Biochemist: The target is a MIF4G domain-containing protein from Rotaria: MSAEKHFHSEASSTDKLKNSNVPKIARKLFKHNITRGRSLVAKAIIDAQNESPRFTPVYAALISIINSKFPLIGQLICKRVISSLRNAYMADENEECFAMTKLLAHLINQRVLNYLVVIQLLHVVLENYTDDSVKLAIGLLKECGQHLSKVIPQELVSVFAKLDNLLYEPSLNKHTQDMIQVLFTVRRDGFETYPSIQSDLDLIDTNDQYTHMLELLDLCDPEKHLHDFLYDAEYEANEDKYKETRKTILGDNDDDKLSSNASSNEDQSMITAAKIDTSSSSPSDNDKEN

The starting minibinder is: SDEDAKAKRRLIKIILKVILLFASDLLSDKELEEYEDLISNADEDNLDKIAKDMLKDLKKALKNSDDDDDDDDLFEFFDKMEKLLK

This is the structural model for those sequences.
């Protein structure tokens, strides 16, 4: 009972998330397994995107469609992307960093996620800069800069002022400095060679999309513990109570016996070698490709 | 390239599995199991047909539902997913 009301509270910040919109669709689609199913969906999409970052715009469009009808699933995915990005950055896992940053950029382009996280990320990577962190900022700005120039042009001016100070920084190698100069040309030309969203992937109207407001350093609750279910003597009692409440409003959605089929894990390891071609900056990105 | 084609098939399979998960109440347990097997075993030659057949079955099942007001939202969801598969 209280868990059911808690889920509704988390979804309640816009008209799109009012009780009348979410329960009807959720009830029809998630009768058996909404809580554990969302964790598996999030894991499958993120793992597959990480193995094949070339298709990131399509994965973001998939998330956009899901989010427009099931904003709690979209929120979980965003929280996990942010958490994975944070962990990869702290661990110097460059390939995962670039993949998560690219997905983050396209979630912004699809209006699933507010631009705040991207501005926070840019401040972090440009304040404590290395060649790798500057390349991350450049990649991010190539992927979402056109969009940002429309929605927050003054913040973009501030970001490029920081990049301007790095043009002659001797601790950065020449290739990185050259990449910064190319990025200034791209911005001057309005990012026309790096469109933020492809027209065939712009499938959800602004009025129908829910935009999550999340921060880079927020404590994210990715619901990871649902995959690592621990024995709990009270679990069956809580589940019966929850099912009764859900059935009255949204229907039965709890299936803790959902297969631990880790096809995304196997696919993750097999597909990391997929070719990635960002031709204007490809020499620095080629070590991620096969 | 072969790796690009493999990655695209993985993407399509993930989209189809997501569609099937969200539509699990529209199909019988037998139909769900059959589509799960078809998607998992699909190759480049039959994946498009599997996708078309699945979406057709889901839209047909939705039209046979008694809940008319929800049908437009679910049709729109499946139509968006179908556009994404192209």
């Amino acid at each position: 009972m209280s868990a059911e009301k808690h889920f509704h509270s988390e979804a309640s910040s816009t008209d799109k998330l009012k009780n009348s919109n979410v329960p009807k669709i959720a009830r029809k689609l998630f009768k058996h397994n909404i809580t554990r199913g969302r964790s598996l969906v999030a894991k499958a999409i993120i793992d597959a995107q990480n193995e094949s970052p070339r298709f990131t715009p399509v994965y973001a469009a998939l998330i956009s469609i899901i989010n427009s009808k099931f904003p709690l699933i979209g929120q979980l995915i965003c929280k996990r992307v942010i958490s994975s990005l944070r962990n990869a950055y702290m661990a110097d896992e460059n390939e995962e960093c670039f993949a998560m940053t690219k997905l983050l950029a396209h979630l912004i382009n699809q209006r699933v996620l507010n631009y705040l996280v991207v501005i926070q990320l840019l401040h972090v990577v440009l304040e404590n800069y290395t060649d790798d962190s500057v390349k991350l900022a450049i990649g991010l700005l190539k992927e979402c800069g056109q969009h940002l120039s429309k929605v927050i042009p003054q913040e973009l001016v501030s970001v490029f002022a920081k990049l301007d100070n790095l043009l002659y920084e001797p601790s950065l190698n020449k290739h990185t400095q050259d990449m910064i100069q190319v990025l200034f040309t791209v911005r001057r030309d309005g990012f026309e060679t790096y469109p933020s969203i492809q027209s065939d992937l712009d499938l959800i109207d602004t009025n129908d999309q829910y935009t999550h407001m999340l921060e880079l350093l927020d404590l994210c609750d990715p619901e990871k513990h649902l995959h690592d279910f621990l024995y709990d003597a009270e679990y069956e009692a809580n589940e019966d109570k929850y099912k009764e409440t859900r059935k009255t409003i949204l229907g039965d959605n709890d299936d803790d016996k959902l297969s631990s089929n880790a096809s995304s894990n196997e696919d993750q390891s097999m597909i990391t070698a997929a070719k990635i071609d960002t031709s204007s900056s490809s020499p620095s990105d080629n070590d991620k490709e096969n | 390239s072969d790796e690009d084609a493999k990655a695209k098939r993985r993407l399509i399979k993930i989209i189809l599995k997501v569609i099937l998960l969200f539509a699990s109440d529209l199909l019988s347990d037998k139909e769900l199991e059959e589509y799960e097997d078809l998607i998992s075993n699909a190759d480049e030659d039959n994946l498009d047909k599997i996708a078309k057949d699945m979406l057709k079955d889901l839209k047909k099942a939705l039209k046979n539902s008694d809940d008319d007001d929800d049908d437009d939202d679910l049709f729109e969801f499946f139509d968006k997913m179908e556009k994404l598969l192209k």

Structural biologist: All structures and binding outcomes here are computed predictions, not measurements.

Biochemist: Does the binder edit D73S weaken or strengthen its grip?

Structural biologist: Neither; the predicted grip is essentially unchanged. On binder helix 4, D73 only grazes target K69. Serine hydrogen-bonds to that lysine, perhaps just making up for the lost charge attraction. The baseline stays.

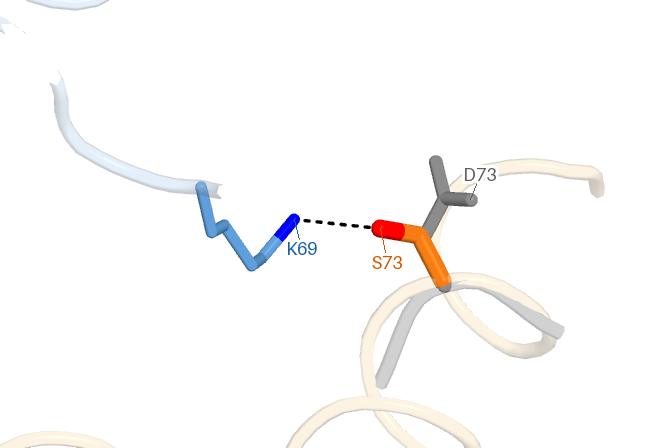
D73S beside target K69, with the old binder overlaid on the new pose, the old side chain gray, the new orange and target residues blue. Dashes in these pictures mark polar contacts in a single prediction; the text follows the consensus of the predictions, so the two can differ.

Biochemist: Does D25M/D73N/K80Q/M81L improve recognition of the target?

Structural biologist: No, predicted recognition worsens. On helix 1, M25 trades a salt bridge with target K31 for packing against F30. On helix 4, N73 remains peripheral, Q80 loses the hydrogen bond to target L203's backbone, and L81 loses contact with target L62. Any of these losses could matter, and none of the edits is kept.

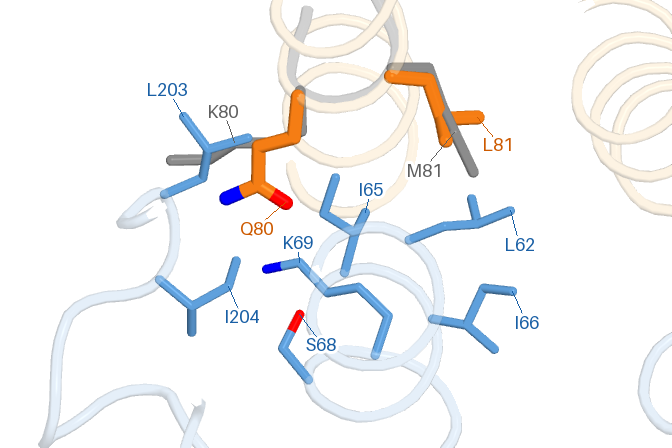
K80Q/M81L near target L62, I65, L203 and I204.

Biochemist: Suppose I say L21I would impair recognition. True?

Structural biologist: Not true; modelled recognition stays steady. Both side chains merely brush target V41 from helix 1, so moving the branch probably changes little. Leucine stays.

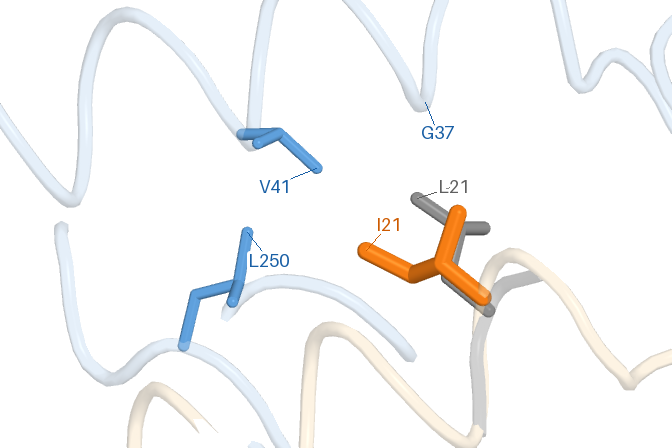
L21I overlaid near target G37, V41 and L250.

Biochemist: Does L84T reduce binding?

Structural biologist: Yes, predicted binding falls sharply. On helix 4, L84 nestles among target V58, A61, L62, I65 and L203, whereas threonine only skims D200. The pose shifts, and binder I14 and D25 lose contacts too. A short, polar side chain seems ill suited to that hydrophobic patch, so L84 remains.

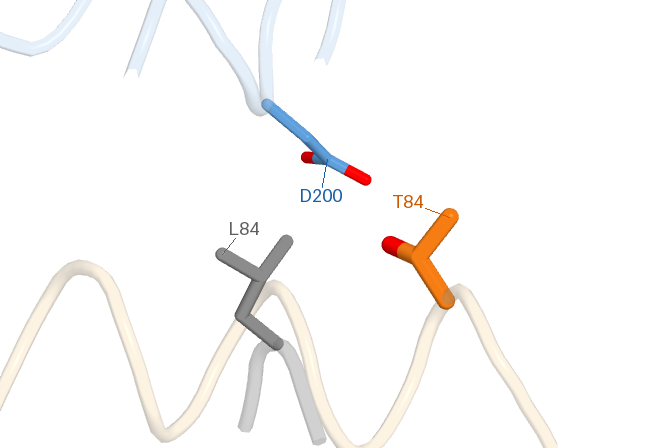
L84T overlaid near target D200.

Biochemist: Does the L21G variant outperform the baseline?

Structural biologist: No, it is predicted to underperform and is dropped. A faint contact with target V41 gives way to one with N33, and binder D25 loses its salt bridge. Glycine may destabilize helix 1, since leucine has little target packing to lose here.

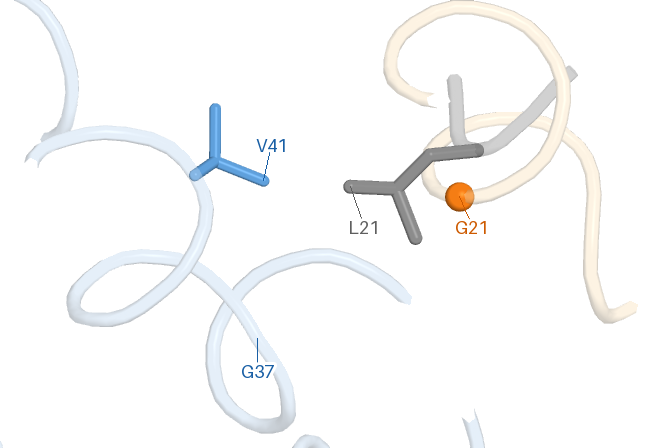
L21G near target G37 and V41.

Biochemist: Does F22L loosen or tighten the grip?

Structural biologist: Neither, in the prediction. On helix 1, leucine retains contact with target F30 and I66 but lacks phenylalanine's reach to F70 and I73, and binder D25's salt bridge goes. The aromatic ring appears dispensable, though the baseline is unchanged.

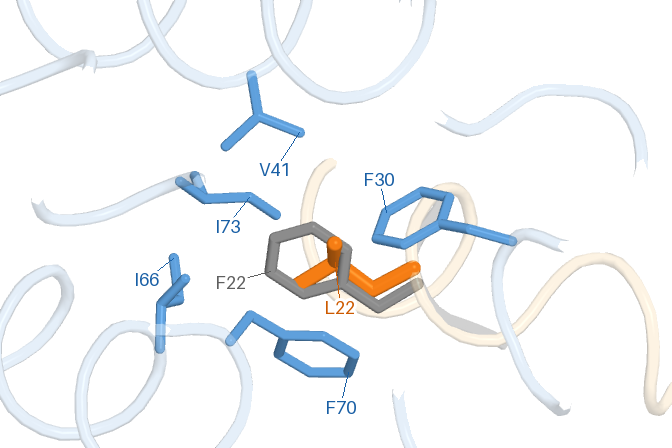
F22L overlaid near target F30, I66, F70 and I73.

Biochemist: Does K8I confer better recognition?

Structural biologist: No, computed recognition worsens, so K8 stays. Either side chain rests against target F55 from helix 1, but as the pose shifts, binder L11 loses target F55 and binder D25 loses target K31. The cost may therefore be indirect.

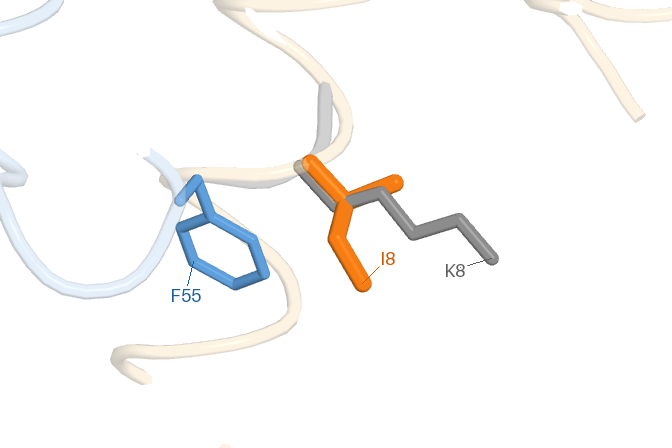
K8I overlaid beside target F55.

Biochemist: True or false: R10T/A23V/D25L/D73Y would impair recognition.

Structural biologist: True, predicted recognition is impaired, and the baseline stands. V23 gains target F30, L25 exchanges target K31 for L29 and N33, and Y73 lies against target K69 and F70, hydrogen-bonding to the lysine's backbone. However, the short T10 on helix 1 loses target A48 and E51. That and the missing D25 salt bridge may outweigh the gains, but no edit is isolated.

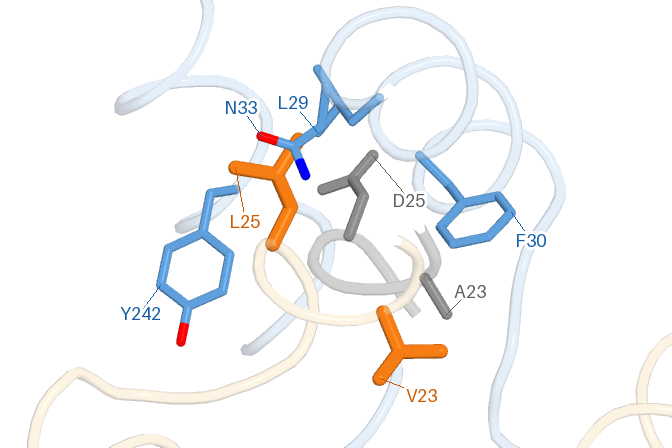
A23V/D25L overlaid near target L29, F30 and N33.

Biochemist: Does I14V/F22L/D29E/L74N reduce binding?

Structural biologist: No, predicted binding increases, and this becomes the baseline. On helix 1, V14 keeps target A48 and adds I45 and Y59, while L22 retains target F30, I66 and F70. The unedited V18 gains target V41 and I45. E29, on helix 2, makes no steady contact. On helix 4, N74 swaps packing against target K28 for a hydrogen bond to K69, which loses its salt bridge with binder E76. Smaller side chains may let helix 1 seat better, but F22L alone is neutral, so the credit goes to the combination.

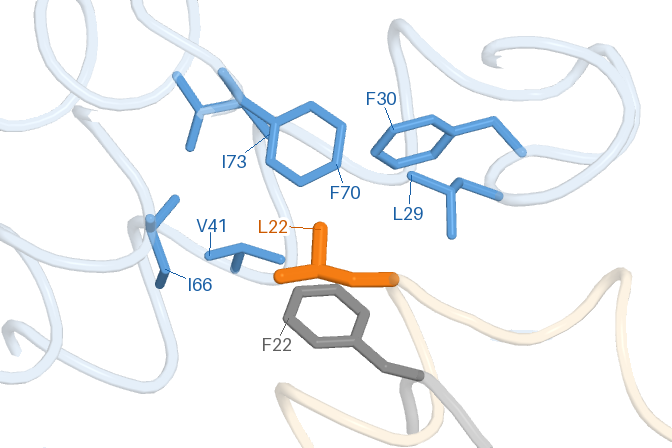
F22L near target F30, V41, I66 and F70.

Biochemist: Does L21V outperform this baseline?

Structural biologist: Yes, it is predicted to, and it is carried forward. Leucine contacts only target V41; in the shifted pose, valine also meets R246, I249 and L250. Its compact shape plausibly fits where these two stretches of the target meet.

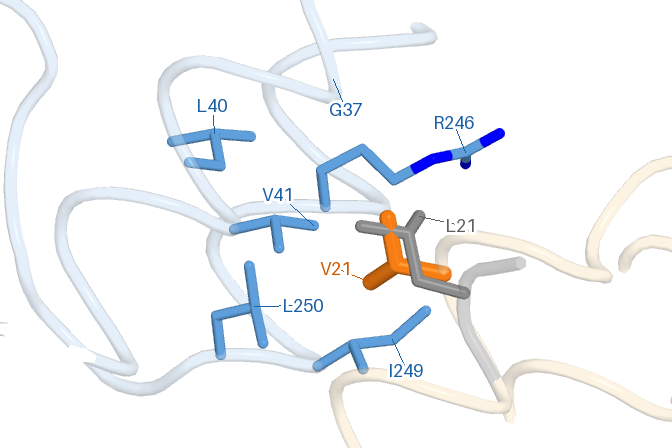
L21V among target V41, R246, I249 and L250.

Biochemist: Is the grip weaker or stronger with D70Q?

Structural biologist: Neither; the modelled grip is about the same. This binder loop position has no lasting target contact either way, which probably explains the indifference to charge. D70 stays.

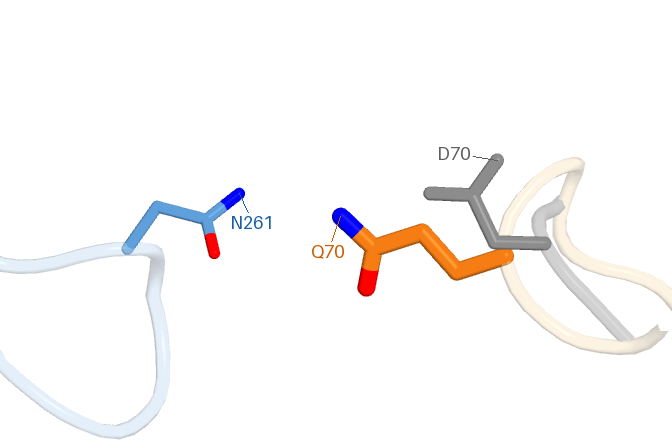
D70Q overlaid near target N261.

Biochemist: Does V14I/V21N/E36K/K59R improve recognition?

Structural biologist: No, predicted recognition is unaffected, and the baseline stays. I14 still meets target A48. The polar N21 retains only target R246, and binder V18 loses target V41. On helix 2, K36 keeps target T248 and I249 and adds a hydrogen bond to T248's backbone, while R59 on helix 3 stays off the interface. Binder A23 gains target F30. Gains may offset losses, so this doesn't show that V21N alone is harmless.

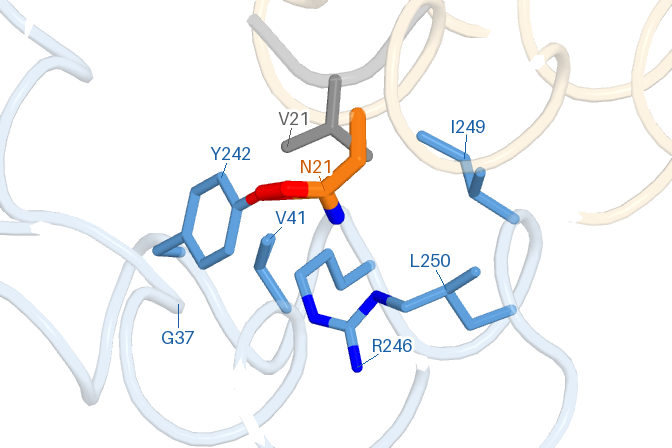
V21N near target V41, R246, I249 and L250.

Biochemist: Would it be true that L11A/K17L/D73S/N74Q impairs recognition?

Structural biologist: Not true; computed recognition stays steady, and so does the baseline. On helix 1, A11 keeps target Y59 but loses F55 and V58, and L17 loses target I249 and L250. Q74 gives up the hydrogen bond to target K69, which S73 only grazes. Binder V14 gains target Y59, while binder L84 loses target V58. The contacts don't explain why so much loss is tolerated.

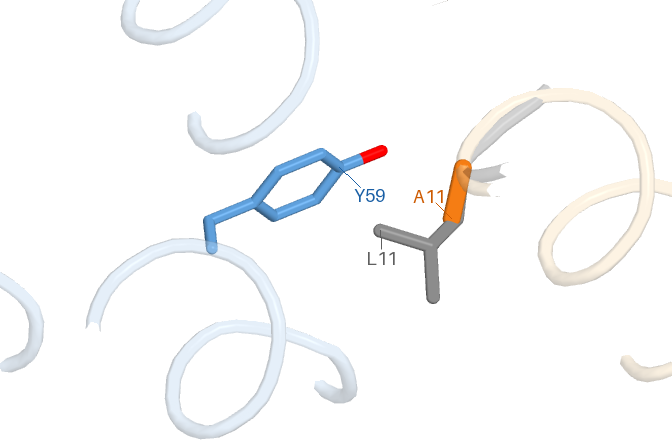
L11A overlaid beside target Y59.

Biochemist: Does N41D reduce binding?

Structural biologist: No, predicted binding holds. Neither residue engages the target from this helix 2 position, so the new charge likely has no partner there. N41 stays.

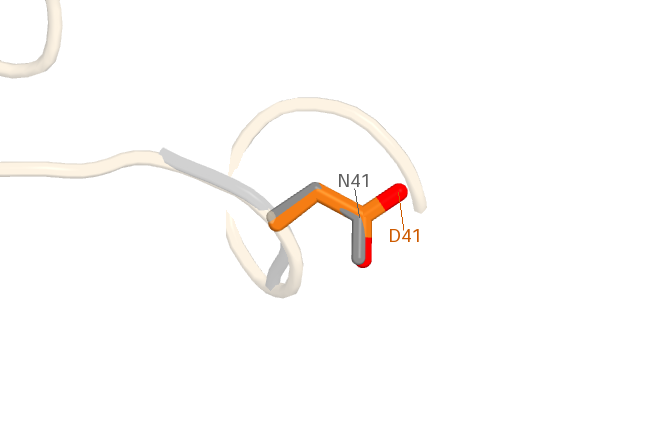
N41D overlaid, with no target residue close enough to draw.

Biochemist: Which design is best overall?

Structural biologist: I14V/L21V/F22L/D29E/L74N, which is predicted to bind better than the start: SDEDAKAKRRLIKVILKVILVLASDLLSEKELEEYEDLISNADEDNLDKIAKDMLKDLKKALKNSDDDDDDDDNFEFFDKMEKLLK

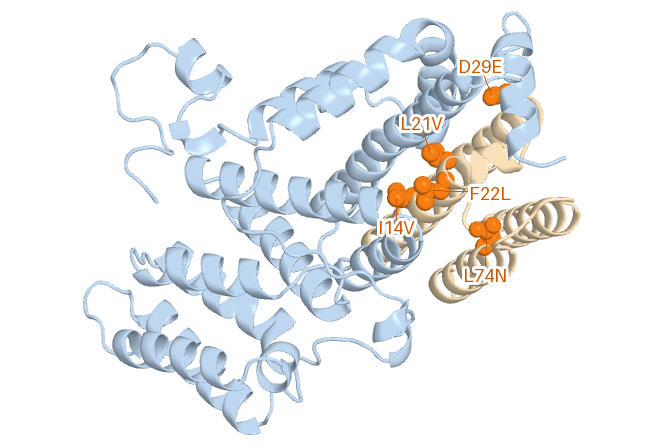
The final complex, with the target pale blue, the binder pale orange and side chains that differ from the start as orange spheres.

Biochemist: What does this target want from a binder?

Structural biologist: The predictions favor hydrophobic faces on binder helices 1 and 4. The clearest preference is for leucine at 84, against target V58, A61, L62 and I65, with binder F77, K80 and M81 alongside. On helix 1, they favor modest aliphatic side chains: V14 on target A48, V18 on target V41 and I45, L22 on target V41 and I66, and V21 linking target V41 to I249 and L250.

Polar contacts complete the modelled interface: binder D4 and R10 form salt bridges with target R54 and E51, and binder S24, E29 and N74 hydrogen-bond to target R246, T245 and K69, respectively.

The predictions disfavor threonine at binder position 84 most, and also glycine at 21 and isoleucine at 8. Replacing binder R10, D25, K80 or M81 deserves caution, though that evidence comes only from combined edits.